Designing a nanobody against the flagellar export chaperone FliS

The surface this nanobody covers is a helical face of FliS from Carnobacteriaceae, where nonpolar side chains lie among charged ones, many of them glutamates. All the structures and changes in binding described here come from computation, not measurement.

The target sequence: MGYSSGAKQYKKNQIETASPKQLVILLYEGAIKFIRLGELAVEKKEYDKVNTNLIKAQDIVAELMVSLNHQDGGNAIASELENLYSFILNQLIQANLHKDKEKMSEARGLMTELLEAWTSI

The starting nanobody: DVQLVESGGGLVQAGGSLRLSCAASGFNISYYKTYWGRQAPGKGREWVSGIGGILGITYYADSVKGRFTISRDNAKNTLYLQMNNLKPEDTALYYCARRGPPDGGRDYWGQGTQVTVSS

Residues are numbered sequentially along each chain, not by an antibody scheme. Every swap is in the binder, and each candidate is made from and compared with the best so far, called the working design.

1. Give me a call on N28→R and K33→D in CDR1, with I54→V in CDR2: keep, cut, or indifferent? Keep; predicted binding improves. Position 28 has no stable contact before or after, and valine lies against target E80, L81 and L84 as isoleucine does. D33 retains a backbone hydrogen bond to target E113, but gives up a salt bridge to target E116 and puts negative charge near both glutamates. Elsewhere, binder S30 gains a hydrogen bond to target E80, and binder R99 settles against target E113. These gains may offset the repulsion, though no single swap can take the credit. All three enter the working design.

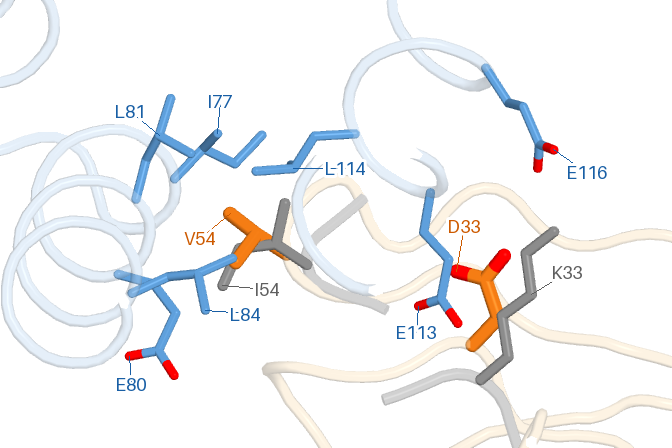
I54→V and K33→D near target E80, L81, L84, E113 and E116, with old side chains gray, new ones orange and target residues blue. In every panel, a dashed line is a polar contact in that particular model; the text goes by what most predictions agree on, which may be fewer bonds.

2. How does the P102→V candidate compare with the working design in predicted affinity? It falls far short. The CDR3 proline rests on target G109, whereas the valine candidate cannot be placed reliably. Proline restricts the backbone, so it may hold the loop in a shape that fits this helix.

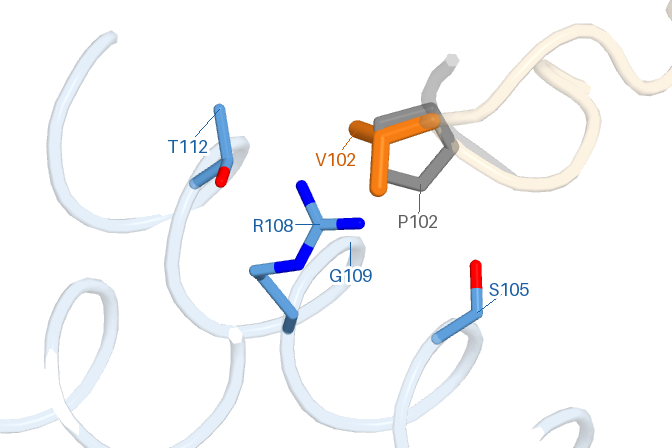
P102→V beside target S105, R108, G109 and T112.

3. Any binding penalty from L55→K? Yes, a large one is predicted. Leucine in CDR2 touches target A117, and with lysine the binder finds no dependable position. A charged group is probably costly to bury on this nonpolar patch, so leucine stays.

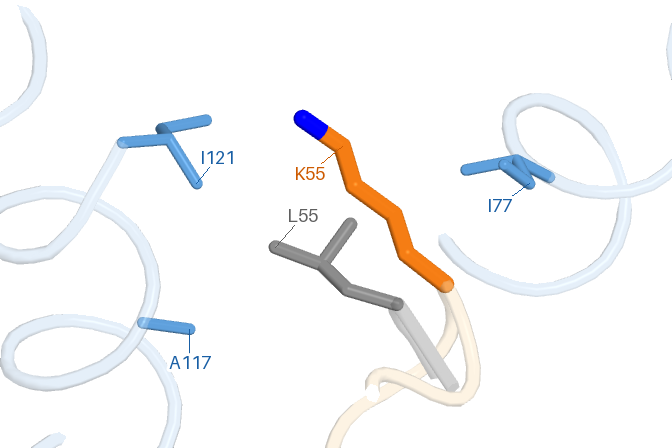
L55→K overlaid on the earlier design's pose, near target I77, A117 and I121.

4. Would you expect Y32→K to help this binder engage the target? No, it is expected to hinder engagement severely. The CDR1 tyrosine hydrogen-bonds to target E106 and lies against both it and target L110. Lysine might seem a natural partner for glutamate, but no convincing complex emerges, which suggests that charge cannot replace a broad ring with a polar tip.

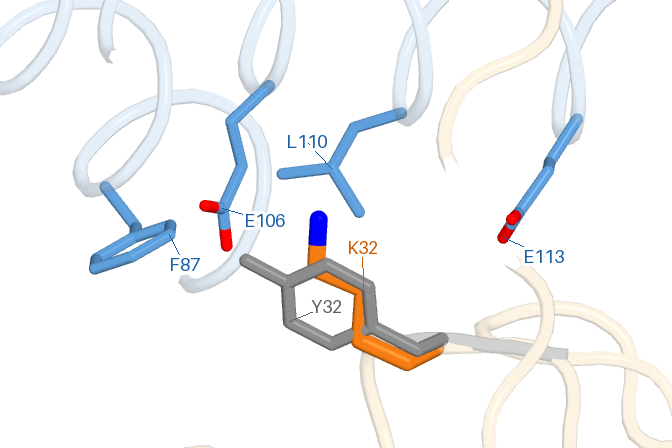
Y32→K overlaid on the earlier design's pose, among target F87, E106, L110 and E113.

5. What does R99→E do to the strength of the complex? It weakens it greatly in the prediction. The CDR3 arginine leans on target E113 and forms a salt bridge with target E116. The candidate's own contacts are uncertain, but reversing the charge beside these glutamates probably turns attraction into repulsion.

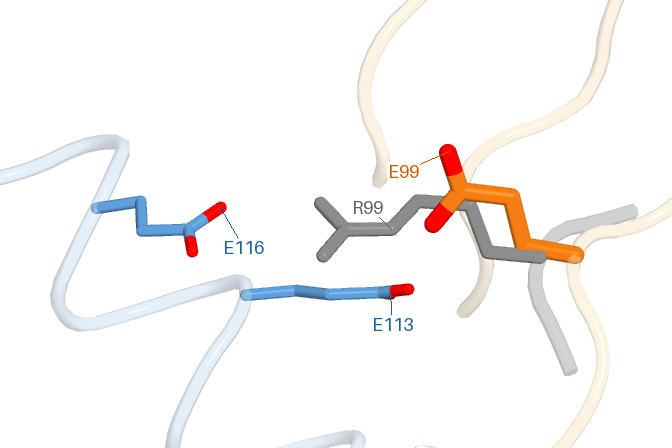
R99→E next to target E113 and E116.

6. What do Y31→F, D33→A and V54→I together do to binding? They sharply weaken predicted binding. Binder Y31 hydrogen-bonds to the backbone of target N83 and covers target N83, L84 and F87. Phenylalanine lacks the hydroxyl, alanine removes a charge near target E113 and E116, and isoleucine adds bulk by target L81. The candidate has no trustworthy placement, so the loss cannot be traced to any one swap.

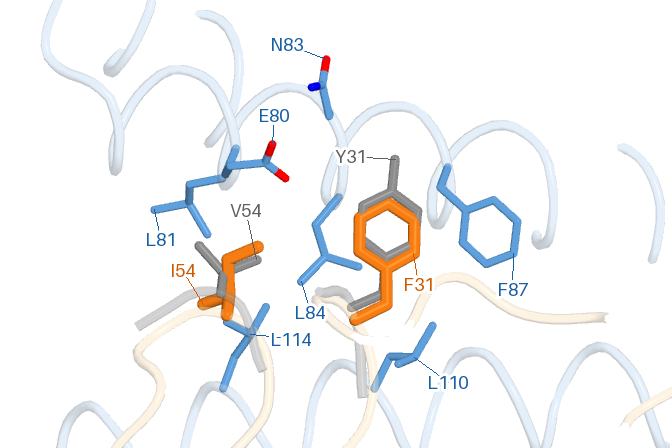
Y31→F and V54→I near target E80, L81, N83, L84 and F87.

7. Give me a call on P102→T: keep, cut, or indifferent? Cut; computed binding worsens. Threonine keeps proline's contact with target G109, reaches target T112 and adds a hydrogen bond to target R108. These contacts do not explain the decline. As with valine, losing proline's hold on the loop may be the cost.

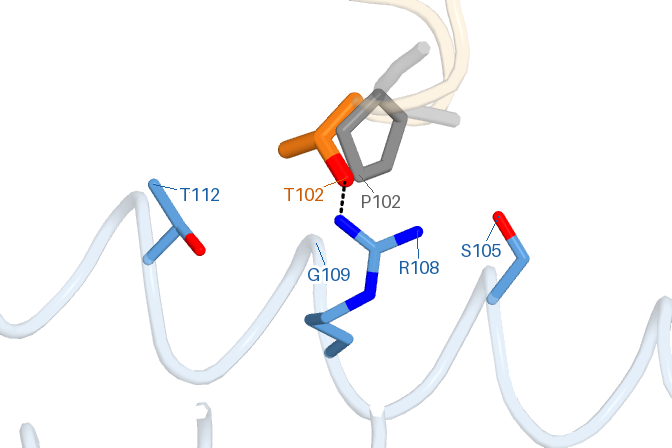
P102→T beside target S105, R108, G109 and T112.

8. I would like to know how a candidate with Y32→F, R99→Y and P102→I compares with the working design: where does its affinity stand? It is predicted to be far lower. The swaps remove the hydroxyl by target E106, the positive charge paired with target E116 and the proline over target G109. No clear binding arrangement remains, and their separate effects cannot be read from this candidate.

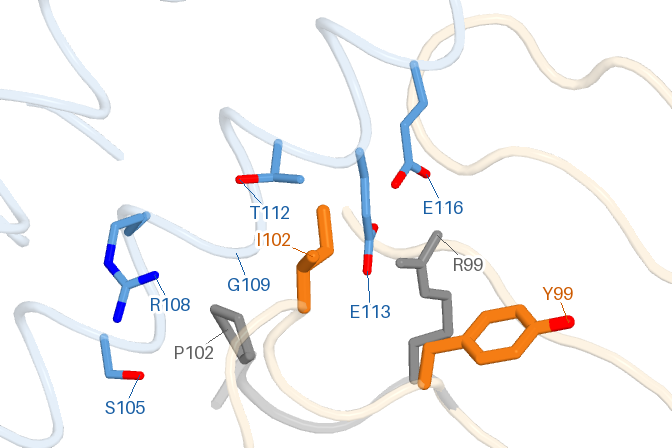
P102→I and R99→Y overlaid on the earlier design's pose, along target R108, G109, E113 and E116.

9. Any binding penalty from G104→S? None; it's a predicted bonus. Neither glycine nor serine at this CDR3 position makes lasting contact with the target, so direct contacts offer no explanation. Serine allows fewer backbone shapes and may steady the loop. It joins the working design.

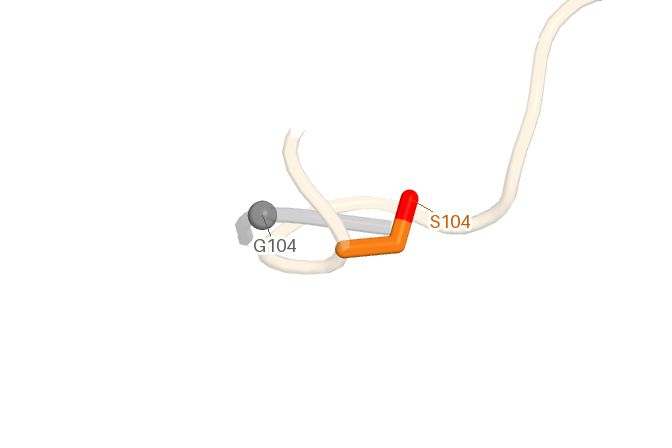
G104→S, with no target residue close enough to be drawn.

10. Would you expect L55→I to help this binder engage the target? No, modelled engagement seems about the same. Isoleucine meets target A117 just as leucine does, as might be expected of nonpolar side chains of equal size. Binder Y31 loses its hydrogen bond to the backbone of target N83 at no evident cost. The working design keeps leucine.

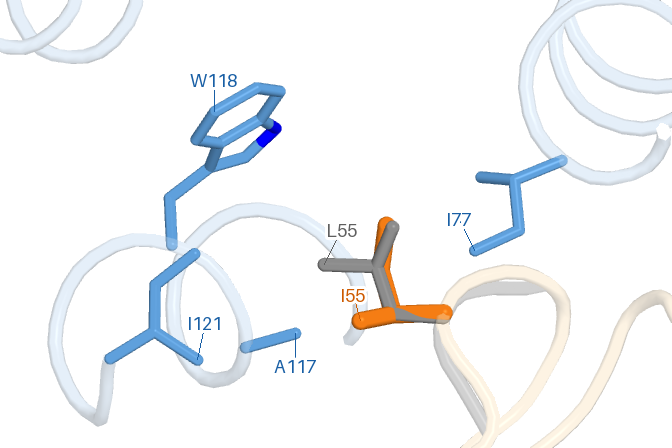
L55→I near target I77, A117, W118 and I121.

11. What do S30→H, Y31→S and P102→Y do to the strength of the complex? They are predicted to weaken it greatly. In the working design, S30 hydrogen-bonds to target E80, Y31 covers target L84 and F87, and P102 sits on target R108 and G109 with a backbone hydrogen bond to target S105. The candidate's placement is unresolved. Losing a ring in CDR1 or crowding either of the other sites could contribute.

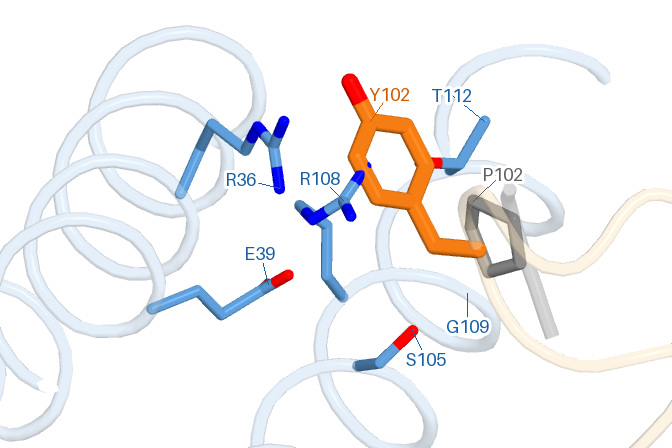
P102→Y overlaid on the earlier design's pose, near target R36, E39, S105, R108 and G109.

12. What does R99→Y alone do to binding? It weakens computed binding by a wide margin. Tyrosine cannot reproduce arginine's salt bridge to target E116, and the complex is too uncertain to show whether it still touches target E113. This swap from candidate 8 is thus damaging by itself, plausibly because a neutral ring suits the acidic site poorly.

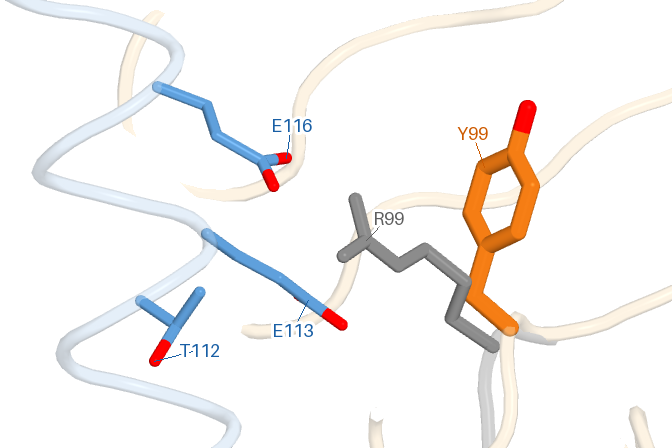
R99→Y overlaid on the earlier design's pose, beside target T112, E113 and E116.

13. Give me a call on Y31→R, Y32→F and R99→K: keep, cut, or indifferent? Cut; predicted binding is far worse. Arginine brings charge to where a ring meets target L84 and F87, and phenylalanine has no hydroxyl to offer target E106. Lysine preserves the positive charge near target E116, but with shorter reach. With three swaps and no credible placement, it remains open whether lysine alone would serve.

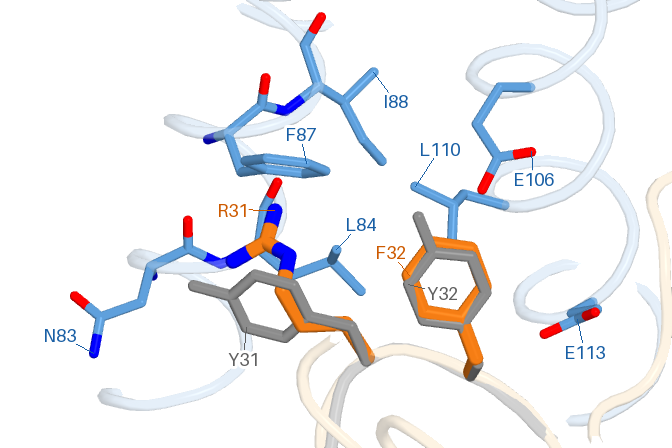
Y31→R and Y32→F overlaid on the earlier design's pose, among target N83, L84, F87, E106 and L110.

14. How does the D33→H candidate compare with the working design in modelled affinity? It falls a long way short. Histidine keeps the backbone hydrogen bond to target E113 and removes the negative charge near target E113 and E116. However, it no longer nestles against that first glutamate, and binder Y31 loses its packing against target N83. Close fit may matter more here than relief from repulsion.

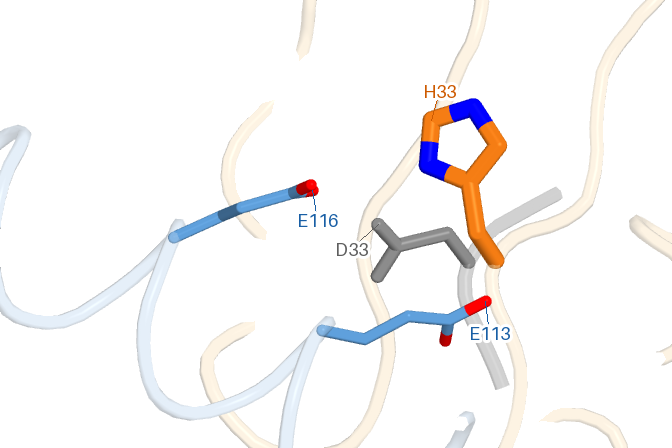
D33→H next to target E113 and E116.

15. Any binding penalty from L55→F? None; the prediction is a gain. Leucine touches only target A117, while phenylalanine also reaches target I77 and W118. The larger ring seems to fill this nonpolar patch better, consistent with isoleucine changing little and lysine faring badly. Binder Y31 gives up its hydrogen bond to the backbone of target N83, and F55 is carried forward.

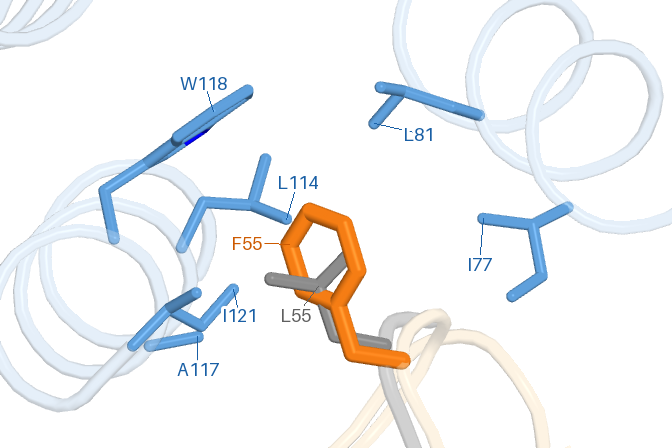
L55→F among target I77, L81, L114, A117, W118 and I121.

16. Would you expect Y31→F, F55→I and P102→T to help this binder engage the target? No, they are expected to hinder it greatly. F31 preserves the contacts with target N83, L84 and F87. I55 stays on target A117 but exchanges target I77 and W118 for I121. T102 merely touches target S105, losing the backbone hydrogen bond there and the contacts with target R108 and G109. Earlier single swaps make positions 55 and 102 likely contributors, though the effect of F31 is not isolated.

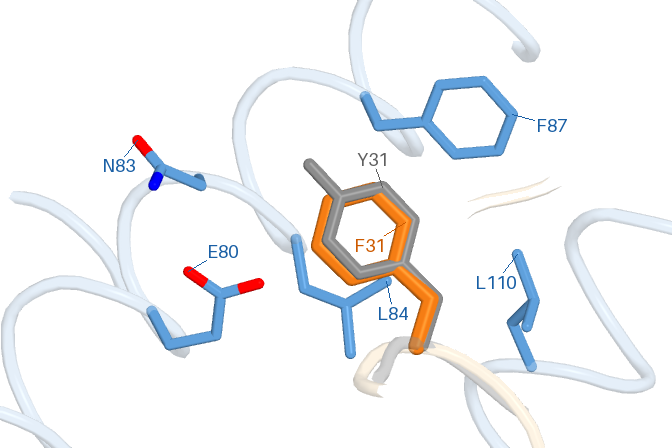
Y31→F near target E80, N83, L84, F87 and L110.

17. What does R99→S do to the strength of the complex? It weakens the modelled complex. Serine hydrogen-bonds to target E113, but loses arginine's packing there and its salt bridge to target E116. The penalty is milder than with glutamate or tyrosine, yet all three suggest that this site prefers a long, positive side chain. Arginine stays.

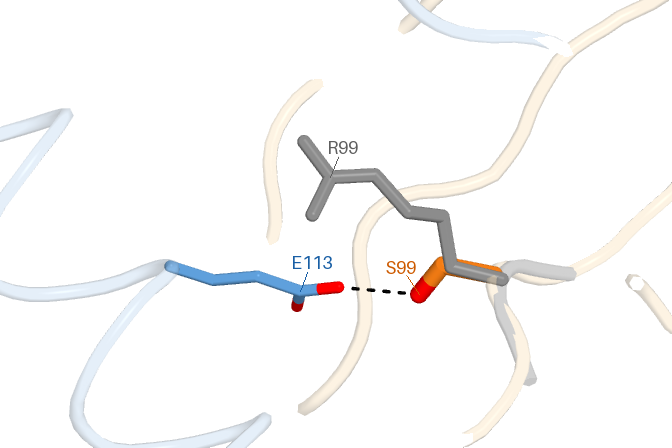
R99→S beside target E113, with the old binder overlaid on the new pose.

The best design overall is candidate 15, which carries N28→R, K33→D, I54→V, L55→F and G104→S. It is predicted to bind far better than the starting nanobody, with moderate confidence in the modelled interface.

Its sequence: DVQLVESGGGLVQAGGSLRLSCAASGFRISYYDTYWGRQAPGKGREWVSGIGGVFGITYYADSVKGRFTISRDNAKNTLYLQMNNLKPEDTALYYCARRGPPDSGRDYWGQGTQVTVSS

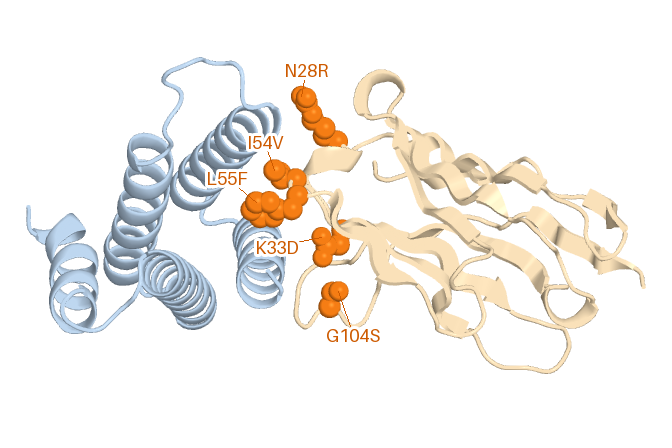
The whole final complex, with the target pale blue, the binder pale orange and side chains that differ from the start as orange spheres.

On the nonpolar parts of this face, the predictions favor aromatic rings: binder F55 against target I77, A117 and W118, binder Y31 over target L84 and F87, and binder Y32 on target L110 with a hydrogen bond to target E106. The smaller binder V54 covers target L81 and L84.

Around these, they favor complementary charges and hydrogen bonds. The best supported is binder R99 with target E116. The final model also pairs binder R28 and S30 with target E80, binder R98 with target E106, and binder D103 with target R108, though none of these is tested alone. Binder D33 is an exception to charge matching, and is preferred over histidine despite its acidic neighbors. In CDR3, proline at 102 and serine at 104 are favored, perhaps for loop shape.

The predictions argue against lysine at binder positions 32 and 55, an acidic or neutral residue at 99, and giving up P102, even for a side chain that adds a hydrogen bond.